# Side-chain replacements in a minibinder against a Coxiella thioesterase

The target is a thioesterase from Coxiella, or possibly one domain of it.

Target sequence: MKSVFTWESKVRDYELDSQGIVNHATFLNYFEQCRNDYARSMGIDFREYHLAGYDLMIADIQIQYRSPLRAKDEFYVTAQVDAYNEKRILFGQEIKYKADNHSVAKALVSVACVDQKTGRACMPNRLKNRLPAEKYVKHRLMLKL

The site combines a strand, from target Asp55 to Tyr65, with a neighbouring helix bearing target His24, Ala25 and Leu28. The binder has 63 residues.

Starting binder: RTFLQAALEAVKAEQLPPGTEEETRDVTVRARGPDGLLFTIYIRLTRHPDGTVTLRVRVVFVN

Predicted complex (target, then binder):
Amino acid sequence: MKSVFTWESKVRDYELDSQGIVNHATFLNYFEQCRNDYARSMGIDFREYHLAGYDLMIADIQIQYRSPLRAKDEFYVTAQVDAYNEKRILFGQEIKYKADNHSVAKALVSVACVDQKTGRACMPNRLKNRLPAEKYVKHRLMLKL
Amino acid sequence: RTFLQAALEAVKAEQLPPGTEEETRDVTVRARGPDGLLFTIYIRLTRHPDGTVTLRVRVVFVN
């Protein structure tokens, strides 16, 4: 069995709102950090792609927020490629409490590779070669949690 | 990335009120990237009766 890529962190005081919880928008930063690190582990550096004429950007995202994060909570974020086709890479991600592994939030994140010259989504062979071949599909990717 | 966070801060101003029933807020944002590419961003925030919240964001690239 292959392990799921994991990024661990802890809530910082400045991330808390007046009610002592982390704002839902901040969770996007946690998902993004994990996703960027995961991509790098596969040999995909988003900045390198940008310099080569391709922008890897979110095209679609669905997040279910299940439980709050509060002061000093320790948590981890997971990332995996669920599927990809000629236009999109679909990442499955989750945030869980480190203490008991209870789910904090779950996300489906669809990323497009956009050719800067044409403005159109593409899947260059360079990128495709870094993705798990068994996750390739020909159909449209639907985000349903 | 950057335009997504700005859009979510706009949705934050439309925050769903507390309650026991399902409530949904929809926001549409038009944005231009640094390379001139136009985007329409559709945001839906739903508070479900069980207390969970769902965020859906779709980005449409305008050619």
């Amino acid at each position: 069995m292959k392990s799921v890529f994991t990024w661990e962190s802890k809530v910082r005081d400045y991330e808390l709102d007046s009610q002592g919880i982390v704002n839902h928008a901040t969770f996007l930063n946690y998902f993004e950090q994990c996703r960027n690190d995961y991509a790098r582990s596969m040999g995909i550096d988003f900045r390198e792609y940008h310099l080569a004429g391709y922008d890897l950007m979110i095209a679609d995202i669905q997040i279910q927020y299940r439980s709050p994060l509060r002061a000093k909570d320790e948590f981890y974020v997971t990332a995996q490629v669920d599927a990809y086709n000629e236009k999109r890479i679909l990442f499955g991600q989750e945030i869980k409490y480190k203490a008991d592994n209870h789910s904090v939030a779950k996300a489906l994140v669809s990323v497009a590779c956009v050719d800067q010259k044409t403005g159109r989504a593409c899947m260059p062979n360079r990128l495709k070669n870094r993705l798990p071949a068994e996750k390739y599909v020909k159909h449209r990717l639907m985000l349903k949690l | 990335r950057t335009f997504l966070q700005a859009a979510l801060e706009a949705v934050k101003a439309e925050q769903l009120p507390p309650g026991t029933e399902e409530e949904t807020r929809d926001v549409t944002v038009r944005a231009r990237g640094p390379d001139g590419l136009l985007f329409t961003i559709y945001i839906r925030l739903t508070r479900h009766p069980d207390g969970t919240v769902t965020l859906r964001v779709r980005v449409v690239f305008v050619n």

Binder Val53, Leu55, Val57 and Val59, on the third strand, form backbone hydrogen bonds with target Tyr65, Ile63, Ile61 and Ala59, respectively. Leu4 and Leu8, on the binder's first helix, rest against target Leu28.

All structures and binding effects here are computed predictions rather than measurements. Each trial makes replacements in the parent sequence, meaning the best binder so far, and is compared with it.

## Trial 1: Arg58 to Asn

Arg58 to Asn leaves predicted binding essentially unchanged. This third-strand arginine lies against target Asp60, whereas the shorter asparagine only grazes it. The positive charge appears dispensable, and the parent sequence stays.

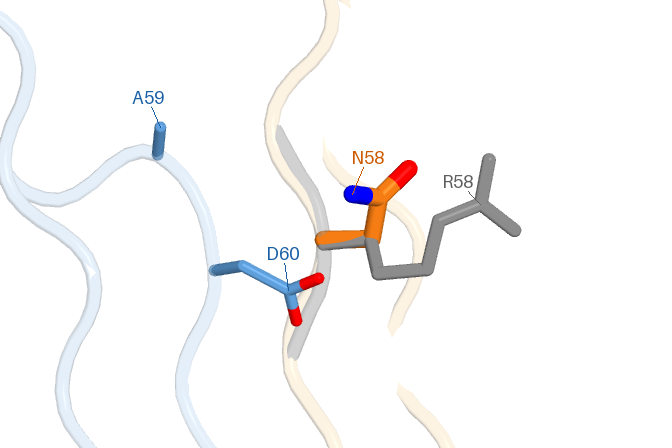
Arg58 to Asn, with the old side chain gray, the new one orange, and target Ala59 and Asp60 blue. Dashes in these pictures mark polar contacts in a single prediction; the discussion ignores those that don't recur across predictions.

## Trial 2: Val59 to Lys and Asn63 to Asp

Val59 to Lys with Asn63 to Asp gives a large predicted loss and is discarded. Binder Val59 sits against target Ala59, while the terminal asparagine hardly reaches the target. The variant cannot be placed reliably. A charge within the paired strands may be costly, but the two effects are not separated.

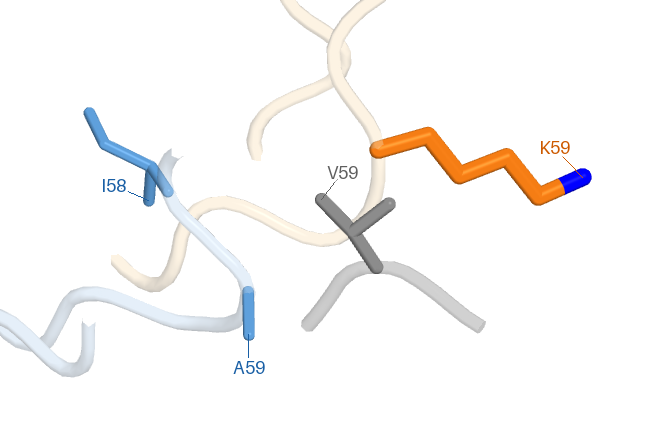
Val59 to Lys, with target Ile58 and Ala59.

## Trial 3: Ala7 to Ile

Ala7 to Ile is predicted to strengthen binding and is carried forward. Alanine at this helix position has no stable target contact, while isoleucine just reaches target Leu28. Binder Leu8 also gains contact with target Asn29. The larger nonpolar group plausibly improves the fit between the helices.

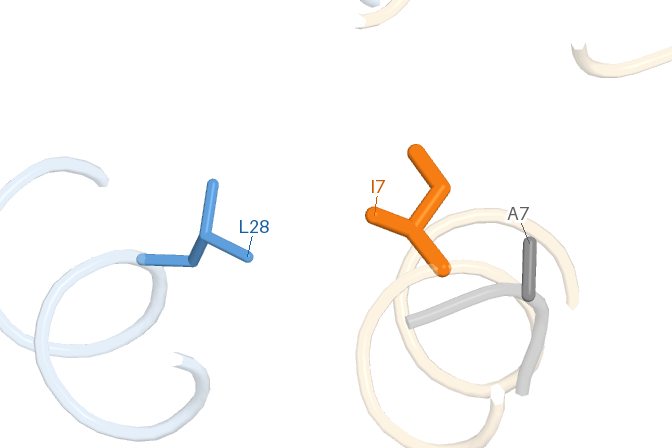
Ala7 to Ile, with target Leu28.

## Trial 4: Leu55 to Phe

With Leu55 to Phe, predicted binding is greatly reduced, so leucine stays. It nestles among target Leu28, Ile63 and Tyr65, where helix meets strand. No dependable arrangement emerges for the variant, suggesting that a rigid aromatic ring fits this space poorly.

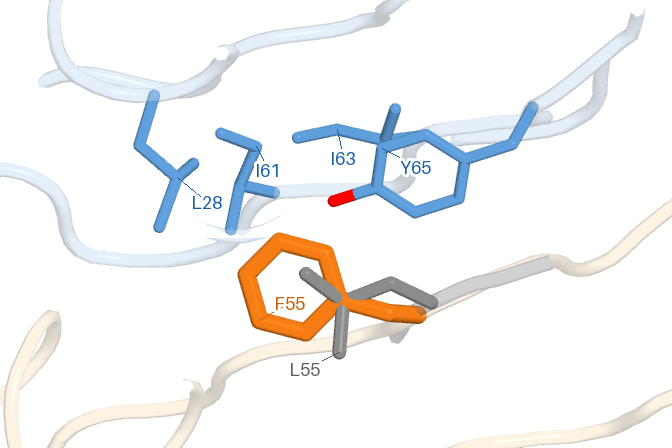
Leu55 to Phe, with target Leu28, Ile61, Ile63 and Tyr65.

## Trial 5: Leu37 to Arg

Leu37 to Arg brings a predicted gain and joins the parent sequence. The second-strand leucine makes no lasting target contact, but arginine brushes target Asp55, Met57, Val114 and Gln116. Binder Phe3 also settles against target Met57. Attraction to the acidic aspartate may help, although no salt bridge appears.

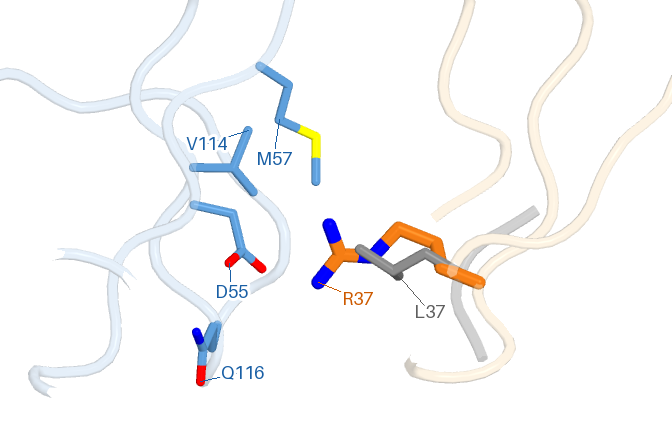
Leu37 to Arg, with target Asp55, Met57, Val114 and Gln116.

## Trial 6: Phe39 to Arg and Val53 to Ile

Phe39 to Arg with Val53 to Ile produces a large predicted gain, and both are kept. Where phenylalanine had no steady contact, binder Arg39 hydrogen-bonds to the backbone of target Gly119, and binder Arg37 now does likewise with target Lys117. Isoleucine preserves valine's contacts with target His24 and Tyr65. The new bonds may explain the gain, but neither replacement is tested alone.

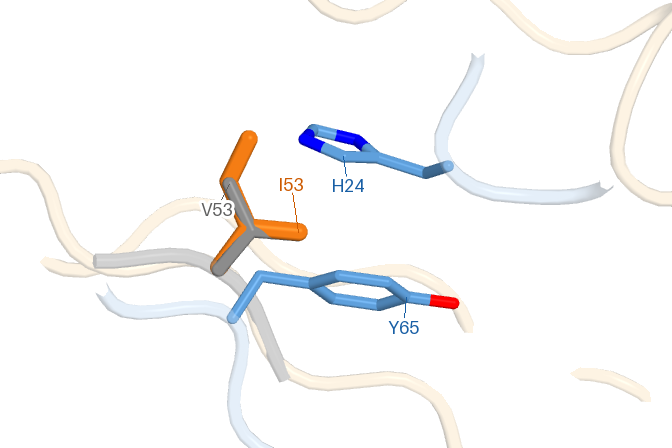
Val53 to Ile, with target His24 and Tyr65.

## Trial 7: Phe3 to Ile and Glu14 to Asn

After Phe3 to Ile and Glu14 to Asn, predicted binding is improved, and both are adopted. Binder position 3 loosens its contact with target Met57, and position 14 has no steady partner either way. These contacts do not explain the gain. Helix packing may adjust, since binder Val11 now meets target His24.

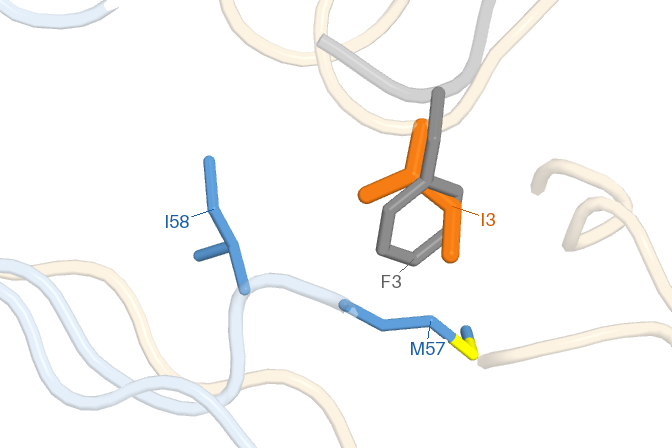
Phe3 to Ile, with target Met57 and Ile58.

## Trial 8: Arg56 to Tyr

Arg56 to Tyr makes little difference to predicted binding and is not kept. This third-strand side chain trades target Gln62 for target Leu145, while binder Arg58 gains a salt bridge to target Asp60. The changes may offset each other.

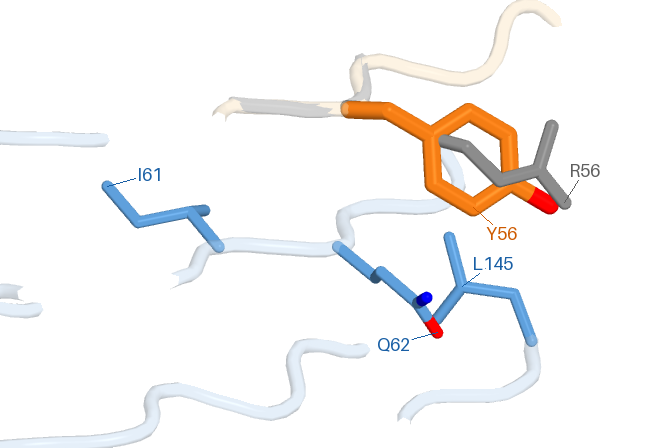
Arg56 to Tyr, with target Ile61, Gln62 and Leu145.

## Trial 9: Thr54 to Met and Val62 to Asp

Thr54 to Met with Val62 to Asp leaves predicted binding about level, so the parent sequence stands. Methionine retains contact with target Gln64 and adds target Ile63. Binder position 62, in the tail, only skims target Arg120 in either form. Extra contact need not bring a net benefit.

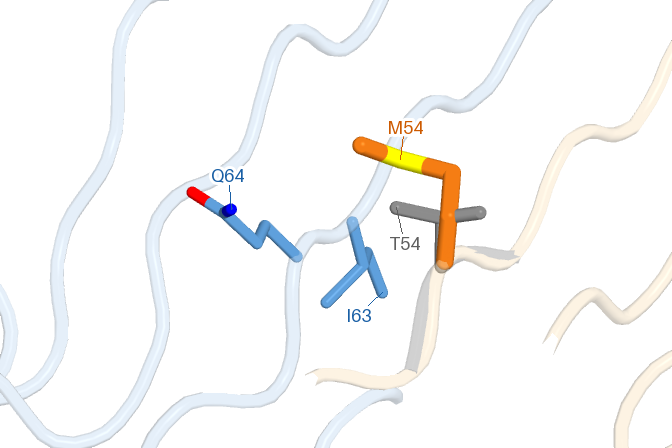
Thr54 to Met, with target Ile63 and Gln64.

## Trial 10: Leu55 to Phe and Arg58 to Phe

Leu55 to Phe with Arg58 to Phe is predicted to weaken binding greatly, and neither is kept. Binder Phe55 adds contact with target Tyr65, but binder Val11 and Gln15 lose target His24 and Asn23. Binder position 58 remains marginal. Given trial 4, the ring at 55 is the likelier cause, perhaps by wedging the helices apart.

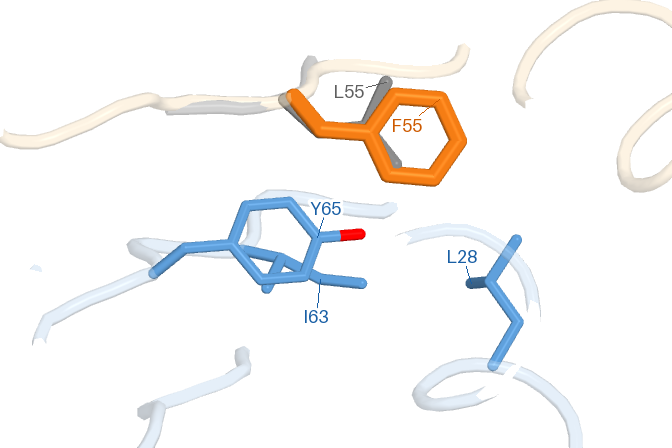
Leu55 to Phe, with target Leu28, Ile63 and Tyr65.

## Trial 11: Arg56 to Leu

With Arg56 to Leu, predicted binding is much the same, and arginine remains. Leucine keeps target Gln62 and adds target Leu145, while binder Arg58 again pairs with target Asp60. Position 56 seems to accept charged, aromatic and aliphatic side chains alike.

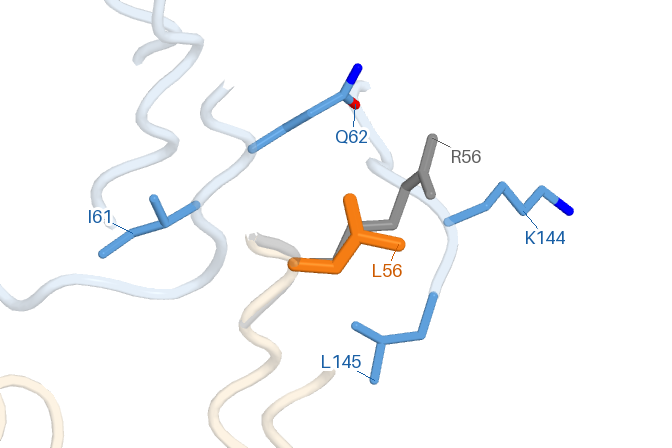
Arg56 to Leu, with target Gln62, Lys144 and Leu145.

## Trial 12: Arg37 to Tyr and Leu55 to His

Arg37 to Tyr with Leu55 to His yields a predicted loss and is set aside. Tyrosine gives up arginine's hydrogen bond to the backbone of target Gln116. Histidine hydrogen-bonds to target Tyr65 but loses leucine's packing against target Leu28 and Ile63. Either sacrifice could outweigh the new bond.

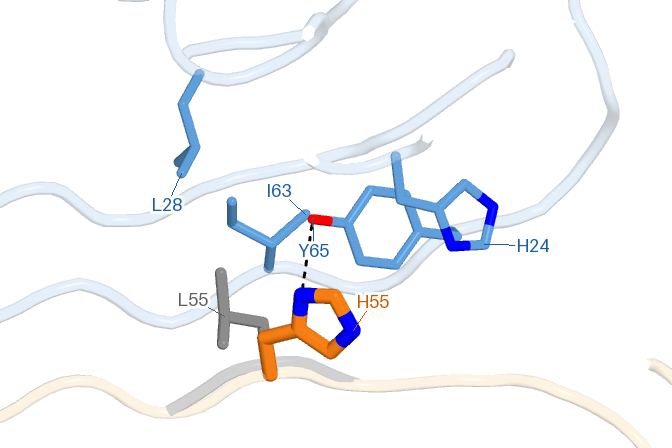
Leu55 to His, with target His24, Leu28, Ile63 and Tyr65.

## Trial 13: Leu55 to Met and Val57 to Tyr

Together, Leu55 to Met and Val57 to Tyr reduce predicted binding, so both are dropped. They keep the backbone pairing and add contacts with target Tyr65 and Ile58, respectively. However, the binder's helix loses contacts with target His24, Asn29 and Glu32. Bulk on the strand may come at the helix's expense.

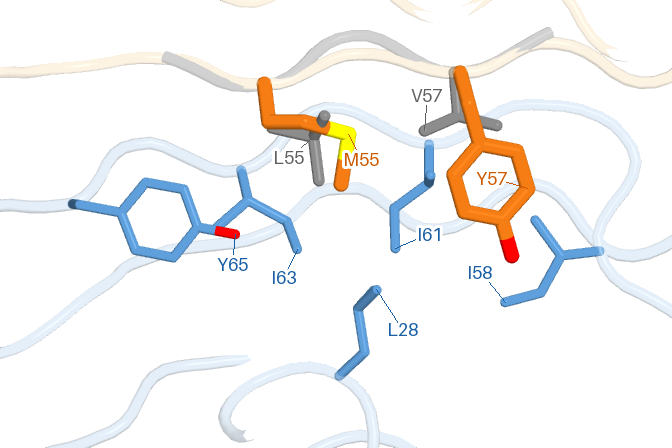
Leu55 to Met and Val57 to Tyr, with target Leu28, Ile58, Ile61, Ile63 and Tyr65.

## Trial 14: Lys12 to Ala and Phe61 to Trp

Lys12 to Ala with Phe61 to Trp scarcely alters predicted binding, and the parent sequence holds. Binder position 12 stays in light contact with target Asn23 and Ala25. Tryptophan keeps target Ala112 but loses target Met57, Ala59 and Val114, hinting that phenylalanine's packing there contributes little.

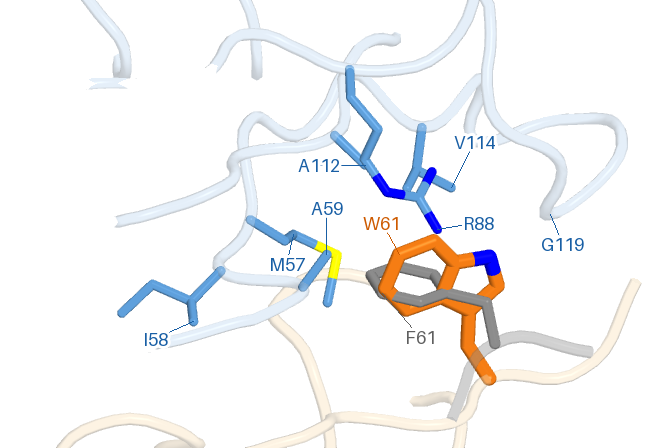
Phe61 to Trp, with target Met57, Ala59, Ala112 and Val114.

## Trial 15: Leu8 to Tyr and Val59 to Trp

Leu8 to Tyr with Val59 to Trp is predicted to weaken binding and is not adopted. Tyrosine exchanges target Leu28 for target Thr26. Tryptophan hydrogen-bonds to the backbone of target Ile58, but valine's backbone pairing with target Ala59 disappears. Either large ring could be disturbing the fit.

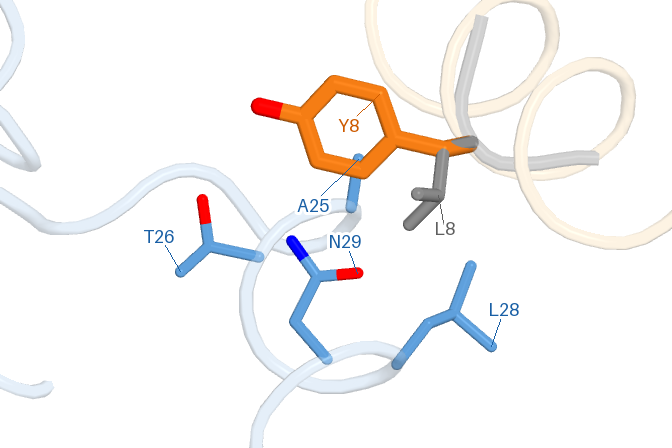
Leu8 to Tyr, with target Ala25, Thr26, Leu28 and Asn29.

## Trial 16: Ile7 to Met and Val11 to Pro

Ile7 to Met with Val11 to Pro gives a large predicted loss and is rejected. The binder shifts position. Methionine lies against target Ala25 and Leu28, while proline loses valine's contacts with target His24 and Ala25. Lacking a backbone NH, proline may distort the helix, though its effect is not isolated.

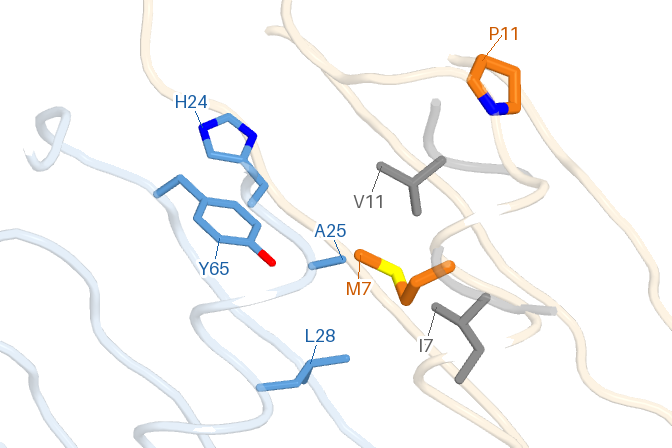
Ile7 to Met and Val11 to Pro, with the old binder overlaid on the new pose beside target His24, Ala25, Leu28 and Tyr65.

## Trial 17: Asp35 to Tyr and Val59 to Leu

With Asp35 to Tyr and Val59 to Leu, predicted binding is reduced, and neither is retained. Tyrosine removes a negative loop charge near target Asp55 and rests against that residue and target His50. Leucine keeps valine's contacts. The cost may lie elsewhere, as binder Pro34 loses target Asp55 and Met57, and binder Val11 loses target His24.

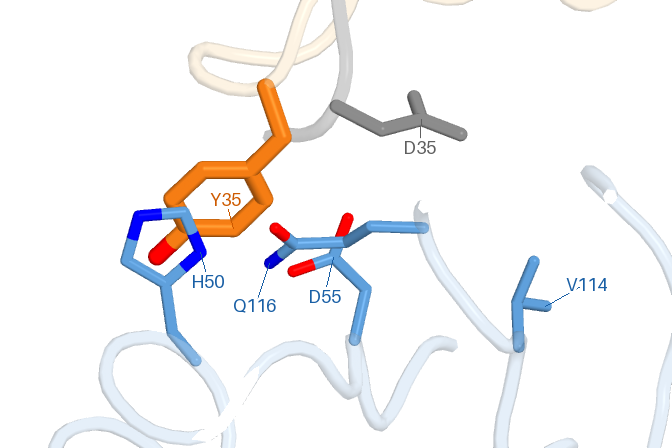
Asp35 to Tyr, with target His50, Asp55, Val114 and Gln116.

## Trial 18: Leu8 to Ala and Phe61 to Leu

Leu8 to Ala with Phe61 to Leu is predicted to strengthen binding, and both enter the parent sequence. Alanine only grazes the target helix that leucine pressed against, and binder Leu61 has no persistent target contact. Meanwhile, binder Leu4 gains target Leu28 and Ile58, and binder Arg39 gains target Met57. Smaller side chains may let others seat better.

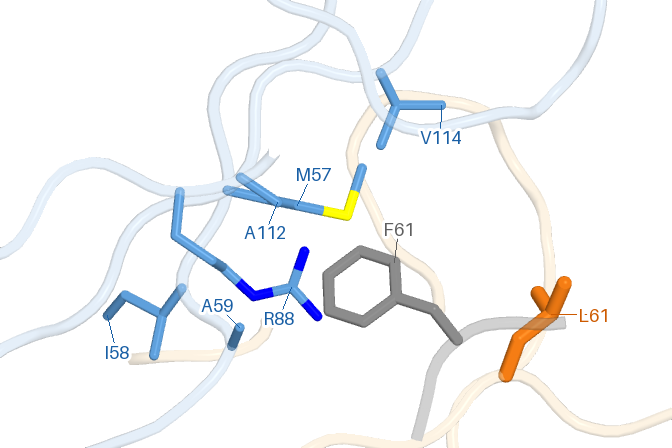
Phe61 to Leu, with target Met57, Ala59, Ala112 and Val114.

## Trial 19: Asp35 to Asn and Ile53 to Val

Asp35 to Asn with Ile53 to Val leaves predicted binding roughly unchanged, so neither is carried forward. Binder position 35 stays peripheral, and valine preserves the contacts with target His24 and Tyr65. This suggests, without proving, that binder Arg39 matters more than Ile53 in trial 6.

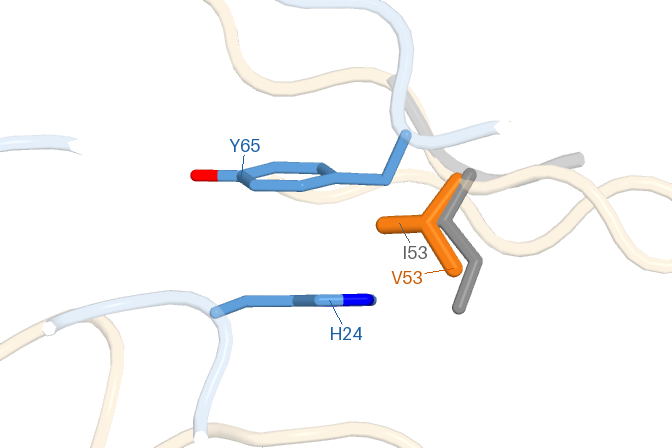
Ile53 to Val, with target His24 and Tyr65.

## The resulting design

The best design comes from trial 18, with a large predicted gain over the start. It carries Phe3 to Ile, Ala7 to Ile, Leu8 to Ala, Glu14 to Asn, Leu37 to Arg, Phe39 to Arg, Val53 to Ile and Phe61 to Leu.

Final binder: RTILQAIAEAVKANQLPPGTEEETRDVTVRARGPDGRLRTIYIRLTRHPDGTITLRVRVVLVN

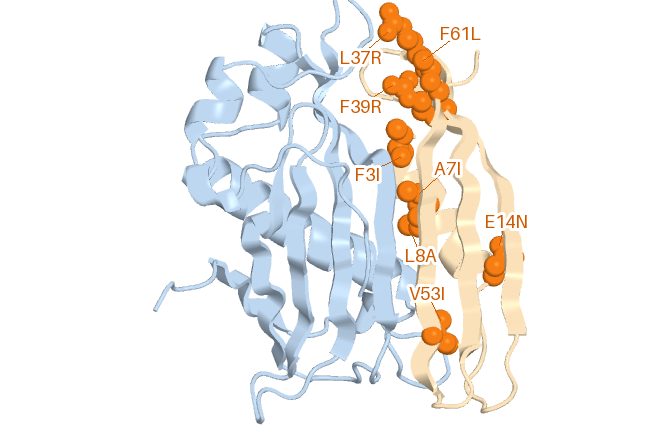
The final complex, with the target pale blue, the binder pale orange and side chains that differ from the start as orange spheres.

## What this target wants from a binder

The predictions favor a binder strand paired with the target's backbone from Ala59 to Tyr65 and carrying moderately sized aliphatic side chains: Ile or Val at 53, Leu at 55, and Val at 57 and 59. On the binder's helix, they favor nonpolar Leu4, Ile7 and Val11 facing the target helix, with a small Ala8 when accompanied by Leu61. Arginine is favored at binder position 37, and probably 39, near target Met57 and the loop around target Gln116. Binder positions 56 and 58 appear tolerant.

The clearest thing to avoid is Phe at binder position 55. Paired replacements also argue, less directly, against His or Met at 55, larger residues at 57 or 59, a charge at 59, and proline within the contacting helix.